# A nanobody on the helices and loop of a Flavobacteriales hydrolase

The nanobody covers a largely hydrophobic patch of helical surface, edged with charged side chains, together with an adjoining loop that offers aromatic rings and exposed backbone. The target is a putative metal-dependent hydrolase from Flavobacteriales.

Target sequence: MMNLEQLKYPVGKFVKPESITKEIIDSAISEIENFPSLVKFEIQNLDEKDLQLKYRPEGWTITQVVHHCADSHINSYMRFKLALTENIPTIKPYEESLWAELPDNNLSPLVSLKLLEALHERWVYILKFSGKSCIG

Starting nanobody: QVQLQESGGGLVQAGGSLRLSCAASGSTSGLLVWGWYRQAPGKQRELLASILVLFFTDYADSVKDRFTISRDNAKNTVYLQINSLKPEDTAVYYCNSARASDSGGQLEYWGQGTQVTVSS

A model of the two together, with the target as the first chain:
């Protein structure tokens, strides 16, 4: 299960900085690697009525949530690469709510699933290339 | 017909933890949205945490560092782990769930609540 907090710290909601082990890092990489498959498994058989369910009153539909996951993970991946390549990178926040209302959110959630699959493949590749990358 | 049953509440000292459970029975197919709410005396019911399918959770800002929602699909059960409890967390805690309505919108179901009391 991933939410916005987990995208910044894939191992979990918070991790005491002093005790990041190889096992914790490997587990986090596995979670990132498996996330697109989890989304696919959960949404591939949902019909349009299901996809219109909202996660809370006045919240996003399942469709919007999938598109949000793609937007959020694009931002997180970009920030990850900036952190690896720059000393003090500028991080631009974005307006999640406004992005969720843009017209591309009317597309099938399968479009964003494809995006997640490709994005996470590249993300995992970098993470596995350096077993000692500073994630936290 | 869906029935939700909360359990796991009780009396706990400040700083302590509880794990609340909400088990669904009856016609549970299609329950893709689950939430935990609480209501203290004289206050409005407040949404604390939501879980959508198995991959998306959301939390109220006031509890996001202390509360964790999780779901066991095999048992049709959601959990709320509530840590670092404070006296202001004292309330009746309610589970709800929802599925798509054939006529549009959502069908929502509520449990009867479980009391959590946090002493100083």
């Amino acid at each position: 299960m991933m939410n916005l907090e987990q995208l910044k710290y894939p191992v979990g909601k918070f991790v005491k900085p002093e005790s990041i082990t190889k096992e914790i890092i490997d587990s986090a990489i596995s979670e990132i690697e498996n996330f697109p498959s989890l989304v696919k498994f959960e949404i591939q058989n949902l019909d349009e009525k299901d996809l219109q369910l909202k996660y809370r009153p006045e919240g996003w539909t399942i469709t919007q949530v999938v598109h949000h996951c793609a937007d959020s993970h694009i931002n997180s991946y970009m920030r990850f690469k900036l952190a690896l390549t720059e000393n003090i990178p500028t991080i631009k926040p974005y307006e999640e709510s406004l992005w969720a209302e843009l017209p591309d959110n009317n597309l099938s959630p399968l479009v964003s699933l494809k995006l997640l699959e490709a994005l996470h493949e590249r993300w995992v590749y970098i993470l596995k290339f350096s077993g000692k990358s500073c994630i936290g | 017909q869906v029935q939700l049953q909360e359990s796991g509440g009780g009396l706990v000292q400040a700083g302590g933890s509880l794990r609340l459970s909400c088990a669904a029975s009856g016609s549970t197919s299609g329950l893709l949205v689950w939430g935990w709410y609480r209501q203290a005396p004289g206050k409005q019911r407040e949404l604390l945490a939501s879980i959508l399918v198995l991959f998306f959770t959301d939390y109220a800002d006031s509890v996001k560092d202390r509360f964790t929602i999780s779901r066991d699909n095999a048992k049709n059960t959601v959990y709320l782990q509530i840590n670092s409890l404070k006296p202001e967390d004292t309330a009746v805690y309610y589970c709800n769930s929802a599925r798509a309505s054939d006529s549009g919108g959502q069908l929502e179901y509520w449990g009867q609540g479980t009391q959590v009391t946090v002493s100083s």

Every structure and binding effect described here is computed rather than measured. Numbering runs sequentially along each chain, with no antibody scheme.

At the start, the binder's CDR2 lies across the helices and reaches target Tyr55 and Arg56 in the loop. CDR1 sits around target Leu53, and CDR3 runs past target Lys49 and Lys54. Each mutant is built on, and compared with, the best design so far, called the template.

## Leu52Tyr and Asp58Ala

Leu52Tyr with Asp58Ala, both in CDR2, is predicted to be harmful. The tyrosine keeps leucine's contacts with target Tyr55, Ile62 and Val65 and adds a hydrogen bond to the Trp60 backbone. Alanine, however, gives up aspartate's salt bridge to target Arg56 and its contact with Tyr55. The binder shifts, and its Phe55 leaves target Phe35, Val39 and Ile43. Either added bulk or lost charge could be responsible.

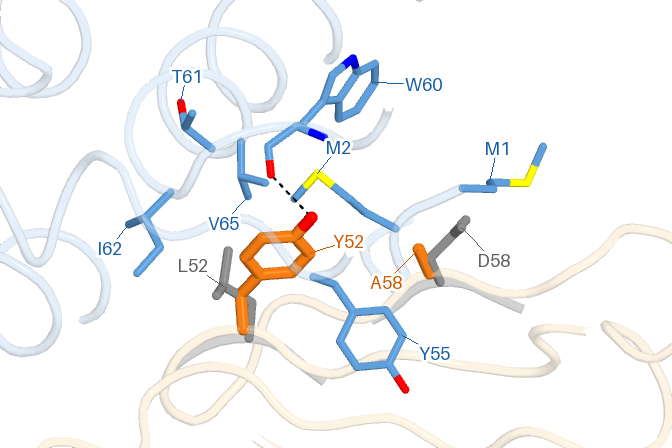
Leu52Tyr and Asp58Ala with target Tyr55, Trp60 and Ile62, showing old side chains in gray, new ones in orange and target residues in blue. Dashes in these pictures mark polar contacts in a single prediction; the text follows the consensus of the predictions, so the two can differ.

## Ser50Glu and Phe55Leu

Predicted affinity is lower with Ser50Glu and Phe55Leu in CDR2. Glutamate rests against target Tyr55, which serine only grazed. The phenylalanine had nestled among target Phe35, Leu38, Val39, Glu42, Ile43, Val66 and Cys69, whereas leucine retains only Leu38, and the pose moves. Leucine may be too small for this hydrophobic pocket.

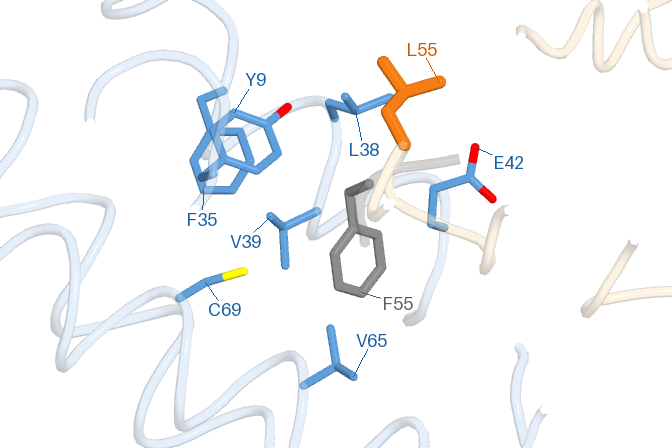
Phe55Leu with target Phe35, Leu38, Val39 and Cys69.

## Phe55Leu and Phe56Ile

The Phe55Leu, Phe56Ile mutant is predicted to bind more weakly. Leucine again keeps only target Leu38 in the pocket, while its backbone hydrogen-bonds to that of Met2. Binder Phe56 had lain against target Tyr55, Trp60 and Val65, but isoleucine scarcely reaches the surface. A backbone bond apparently cannot make up for the missing rings.

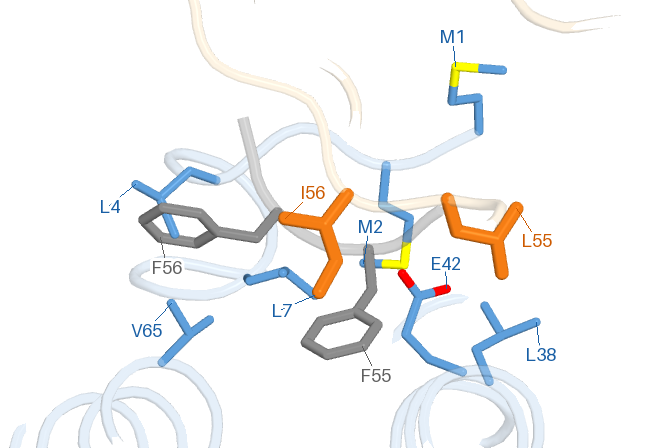
Phe55Leu and Phe56Ile with target Met2, Leu38 and Val65.

## Val33Thr and Ser50Thr

With Val33Thr in CDR1 and Ser50Thr in CDR2, the modelled interface improves, and this mutant becomes the template. Binder Val33 had touched target Leu53 and Tyr55. Threonine, similar in shape but carrying a hydroxyl, stays on Tyr55 and hydrogen-bonds to its backbone. Binder Thr50, a methyl larger than serine, now leans on the same tyrosine. Together they seem to outweigh the contact lost between binder Ala100 and target Leu53.

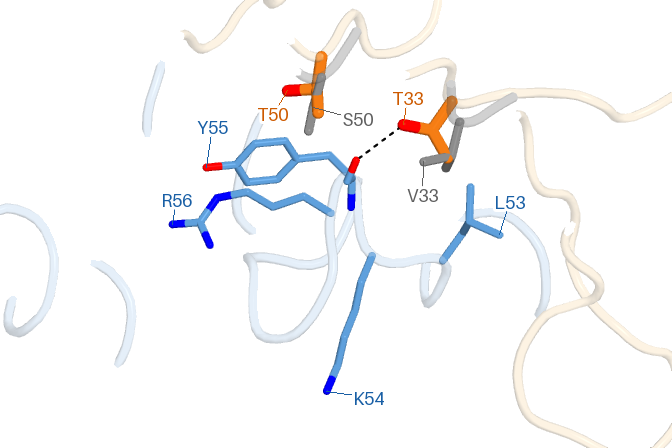
Val33Thr and Ser50Thr with target Leu53, Tyr55 and Arg56.

## Val53Asn and Gln106Phe

Val53Asn in CDR2 with Gln106Phe in CDR3 is predicted to be harmless but no help, so the template stays. Asparagine adds a hydrogen bond to target Glu42, which valine simply touched. Phenylalanine covers target Gln52 and Leu53 but cannot make glutamine's hydrogen bond to the Lys54 backbone. Binder Asp102 also loses its salt bridge to target Lys49, and the gains and losses may cancel.

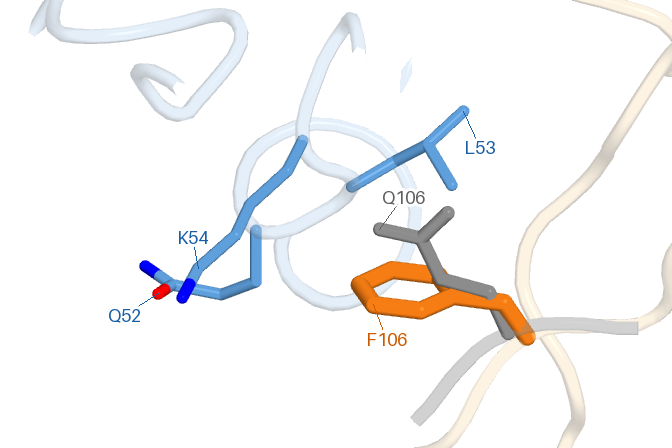
Gln106Phe with target Gln52, Leu53 and Lys54.

## Arg99Trp and Gln106Arg

The CDR3 mutations Arg99Trp and Gln106Arg leave predicted affinity about level and are not kept. Binder position 99 only brushes target Leu53 with either side chain. The new arginine preserves glutamine's contacts and also reaches target Arg56, though that brings like charges together, and the salt bridge to target Lys49 is again lost.

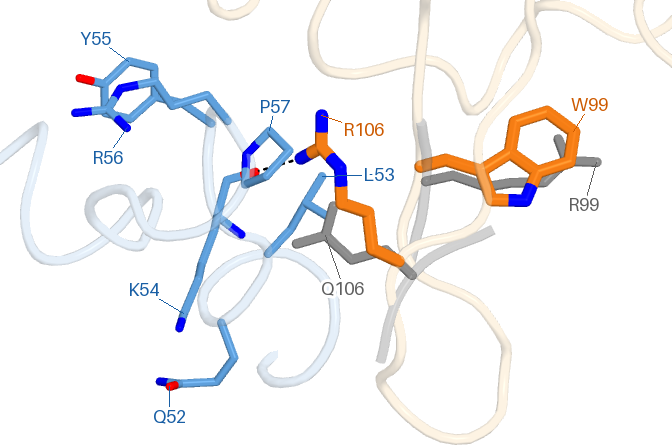
Gln106Arg and Arg99Trp with target Leu53, Lys54 and Arg56.

## Phe55Ile and Ala98Gln

The modelled interface deteriorates sharply with Phe55Ile and Ala98Gln. Isoleucine holds only target Leu38 and Glu42, suggesting that a short, branched chain cannot reach where the ring did. In CDR3, glutamine skims target Leu53 just as alanine did. The binder moves, picking up contacts near the target's N-terminus while its Thr33 comes off target Tyr55.

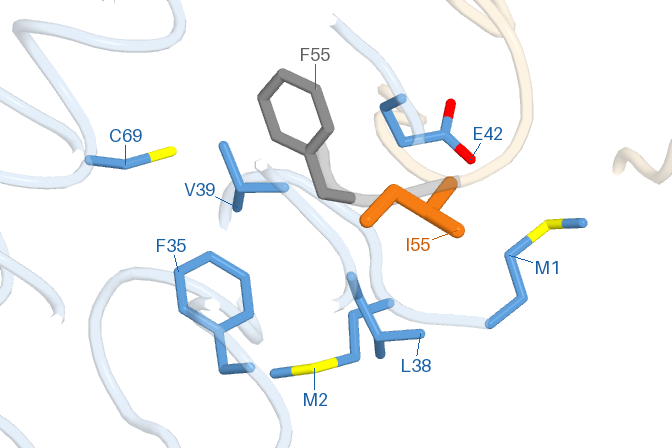
Phe55Ile with target Phe35, Leu38, Val39 and Glu42.

## Phe55Val and Phe56Leu

Phe55Val with Phe56Leu is far inferior by the score. Valine abandons the hydrophobic pocket, touching target Glu42 and making a backbone hydrogen bond to Met2. Binder Phe56, which in this template rests on target Tyr55, Val65 and His68, gives way to a leucine with only glancing contacts. The pose shifts and binder Thr33 loses its hydrogen bond, plausibly because the smaller side chains no longer seat CDR2.

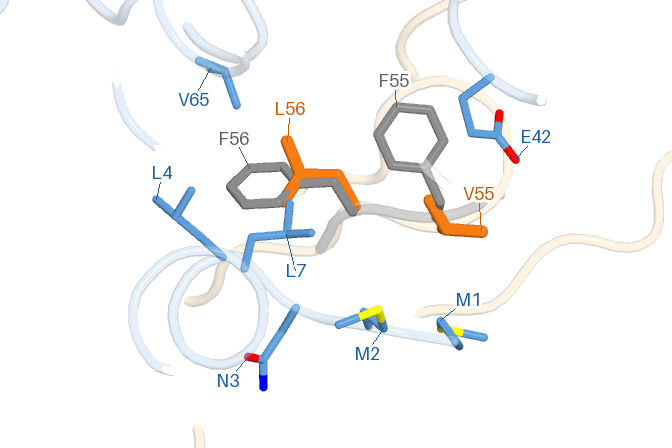
Phe55Val and Phe56Leu with target Met2, Glu42 and Val65, the old binder superposed on the new pose.

## Phe55Arg and Tyr59Gln

Combining Phe55Arg and Tyr59Gln lowers predicted affinity. Arginine keeps only target Leu38, and its charge is probably unwelcome deeper in the pocket. Binder position 59, further along CDR2, has no stable contact before or after.

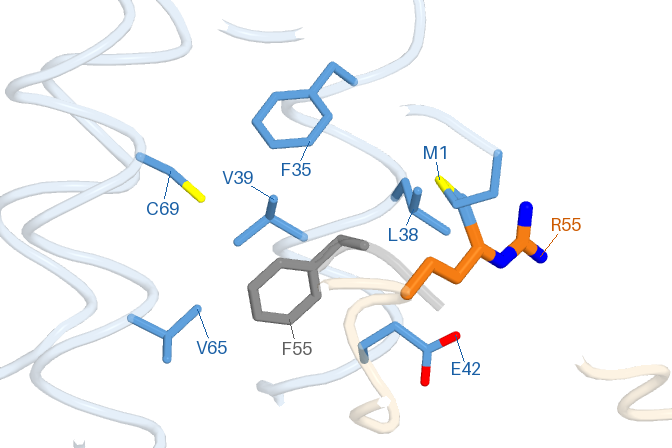
Phe55Arg with target Phe35, Leu38 and Glu42.

## Phe55Trp and Phe56Leu

The mutant carrying Phe55Trp and Phe56Leu is predicted to bind much more weakly. Tryptophan retains target Phe35, Val39 and Glu42 but trades the rest of the pocket for Leu7 and a backbone bond to Met2. Leucine keeps target Tyr55 and Val65, exchanging His68 for Leu4 and Leu7. Binder Leu32 also leaves target Ile62. The indole may be too large, although its effect cannot be separated from the leucine's.

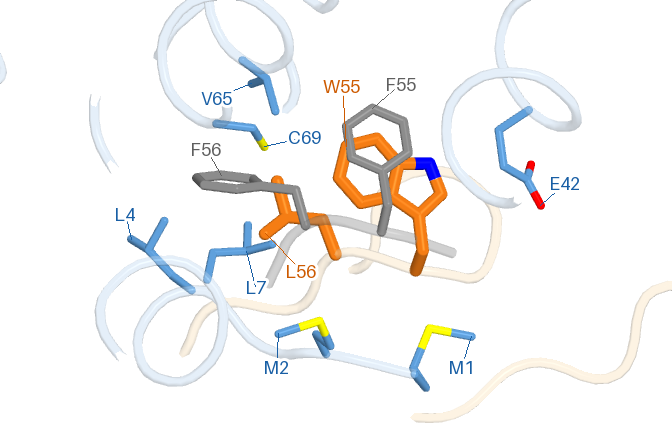
Phe55Trp and Phe56Leu with target Met2, Leu4, Leu7 and Val65.

## Trp34His and Asp102Glu

Trp34His in CDR1 with Asp102Glu in CDR3 is predicted to be helpful, and both enter the template. Neither residue at binder position 34 makes steady contact with the target, and glutamate merely grazes target Lys49, where aspartate formed a salt bridge. The contacts do not explain this gain.

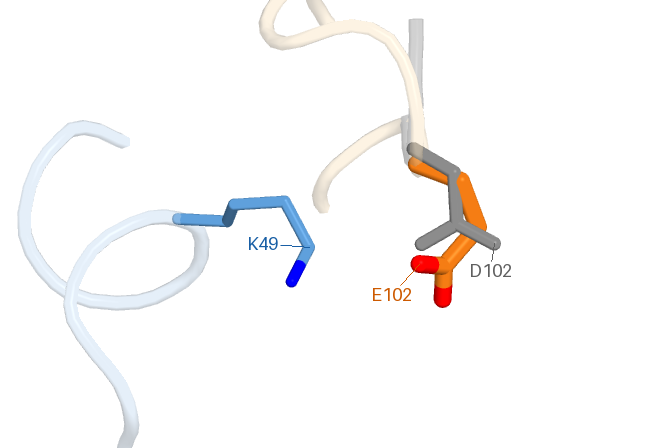
Asp102Glu with target Lys49.

## Val53Leu and Leu54Thr

With Val53Leu and Leu54Thr in CDR2, the nanobody is predicted to bind more tightly, and the pair is carried forward. The new leucine lies against target Glu42, as valine did. Binder Leu54 had only faint contact with target Leu38 and Glu42, whereas threonine sits against Glu42 and hydrogen-bonds to it through both backbone and side chain. A small polar residue likely suits this acidic rim, even though binder Phe55 gives up target Glu42 and Val66.

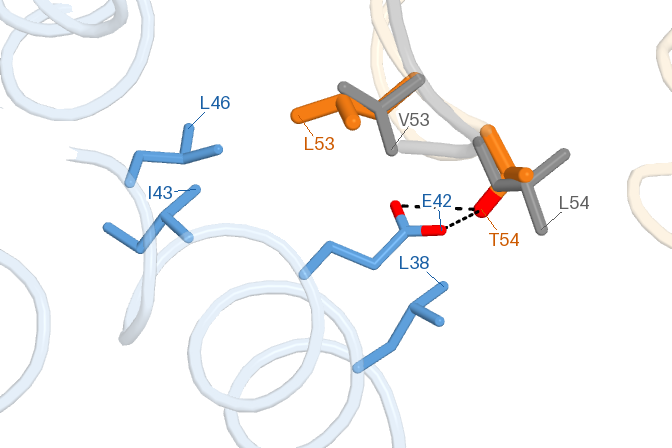
Leu54Thr and Val53Leu with target Leu38, Glu42 and Ile43.

## Leu32Lys and Leu53Asn

Predicted affinity is much lower with the binder mutations Leu32Lys and Leu53Asn. In CDR1, lysine keeps leucine's contacts with target Leu46, Asp50 and Leu53 but loses Ile62. Asparagine swaps packing against target Glu42 for a hydrogen bond. As the pose shifts, binder Thr33 loses its hydrogen bond and binder Leu52 leaves target Tyr55 and Val65. Asparagine was tolerated earlier in another background, so a charge in this mostly hydrophobic spot is the likelier, though unproven, cause.

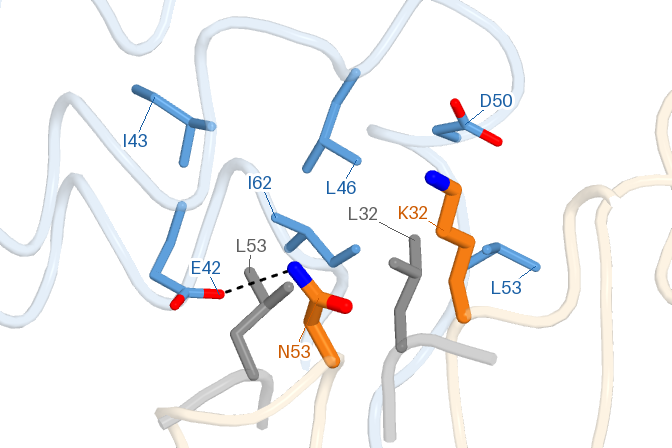
Binder Leu32Lys and Leu53Asn with target Glu42, Leu46, Asp50 and Ile62.

## Phe55Thr and Asp58Thr

Phe55Thr with Asp58Thr is predicted to be very harmful. Binder Thr55 touches target Leu38 and hydrogen-bonds to Glu42, vacating the pocket. Binder Thr58 still meets target Tyr55 but lacks aspartate's hydrogen bond to it and the salt bridge to Arg56. In the shifted pose, binder Phe56 moves onto target Phe35, Val39 and Cys69, deserting Tyr55, Trp60 and His68. One ring apparently cannot serve both sites.

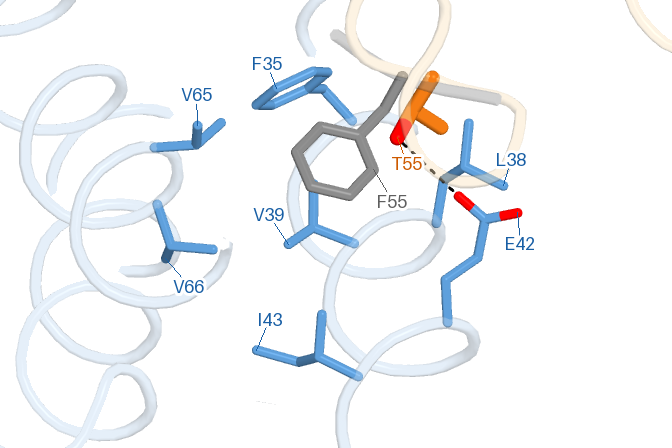
Phe55Thr with target Phe35, Leu38, Val39 and Glu42.

## Leu52Asn and Asp58Gly

By the score, Leu52Asn with Asp58Gly is far inferior. The mutant cannot be placed reliably, so its contacts are unknown. Removing both the leucine that lay against target Tyr55, Ile62 and Val65 and the charge partner of Arg56 presumably leaves CDR2 poorly anchored.

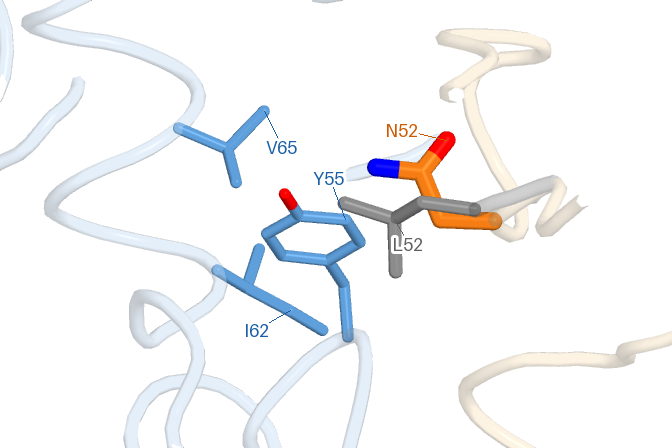
Leu52Asn with target Tyr55, Ile62 and Val65, the mutant superposed on the template's pose.

## Phe55Gly and Ser101Phe

Phe55Gly and Ser101Phe give much lower predicted affinity, again without a trustworthy pose. Glycine has no side chain to offer target Phe35, Leu38, Val39 and Cys69. A ring added in CDR3, where serine just brushed target Lys49, appears to be no substitute.

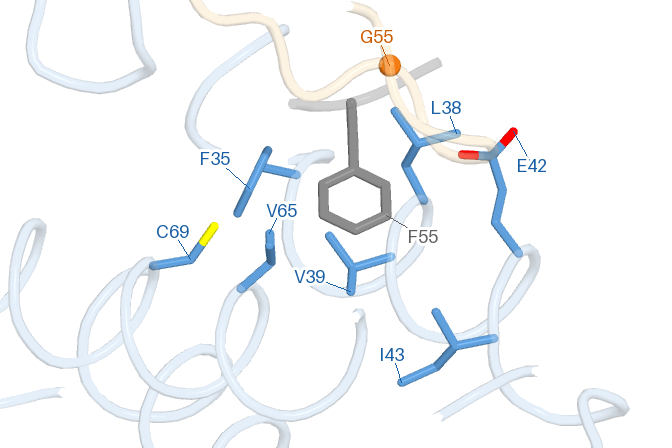
Phe55Gly with target Phe35, Leu38, Val39 and Cys69, the mutant overlaid on the template's pose.

## Phe55Leu and Tyr59Phe

The modelled interface deteriorates with Phe55Leu and Tyr59Phe. Leucine reaches target Leu38, Val39 and Glu42 but misses Phe35 and Cys69, again suggesting an underfilled pocket. Binder Tyr59 touches target Lys13 in this template, and phenylalanine does not. The binder also shifts, taking its Thr50 and Phe56 off target Tyr55.

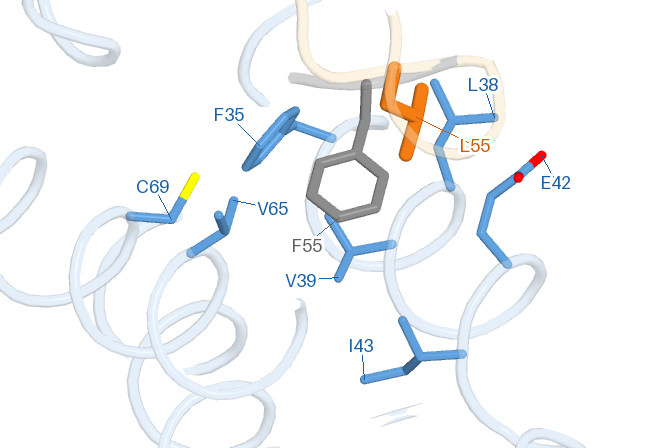
Phe55Leu with target Phe35, Leu38, Val39 and Glu42.

## The resulting design

The best design carries Val33Thr, Trp34His, Ser50Thr, Val53Leu, Leu54Thr and Asp102Glu. It is far superior to the start by the score, and its interface is modelled with confidence.

Final nanobody: QVQLQESGGGLVQAGGSLRLSCAASGSTSGLLTHGWYRQAPGKQRELLATILLTFFTDYADSVKDRFTISRDNAKNTVYLQINSLKPEDTAVYYCNSARASESGGQLEYWGQGTQVTVSS

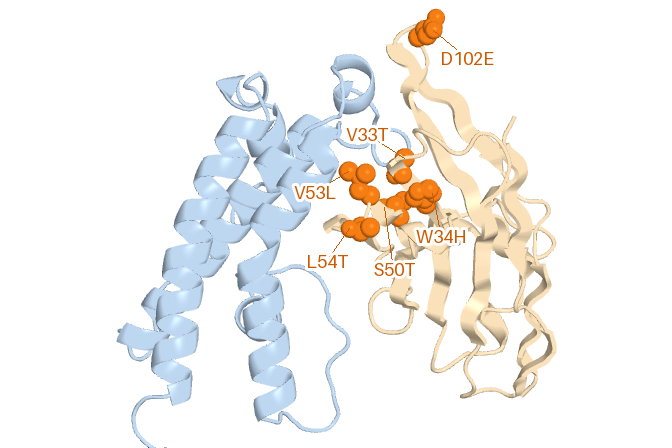
The whole final complex, with the target in pale blue, the binder in pale orange and side chains that differ from the start as orange spheres.

## What this target wants

The mutations come in pairs, so preferences at single positions are inferences. Above all, the predictions favor phenylalanine at binder position 55, in the pocket of target Phe35, Leu38, Val39 and Cys69. Every mutant replacing it fares worse, whether the substitute is smaller, larger or charged. Around it they favor binder Phe56 against target Tyr55, Trp60, Val65 and His68, binder Leu32 and Leu52 against target Ile62, and binder Asp58 paired with target Arg56.

Beside this core, the predictions favor threonine, which offers both a methyl and a hydroxyl: at binder positions 33 and 50 for target Tyr55, and at 54, next to a leucine at 53, for target Glu42. CDR3 looks more tolerant, and its salt bridge to target Lys49 appears dispensable. The predictions argue against shrinking the binder's adjacent rings, making its core leucines polar or charged, removing the acid at 58, or trading the pocket for contacts with the target's N-terminus.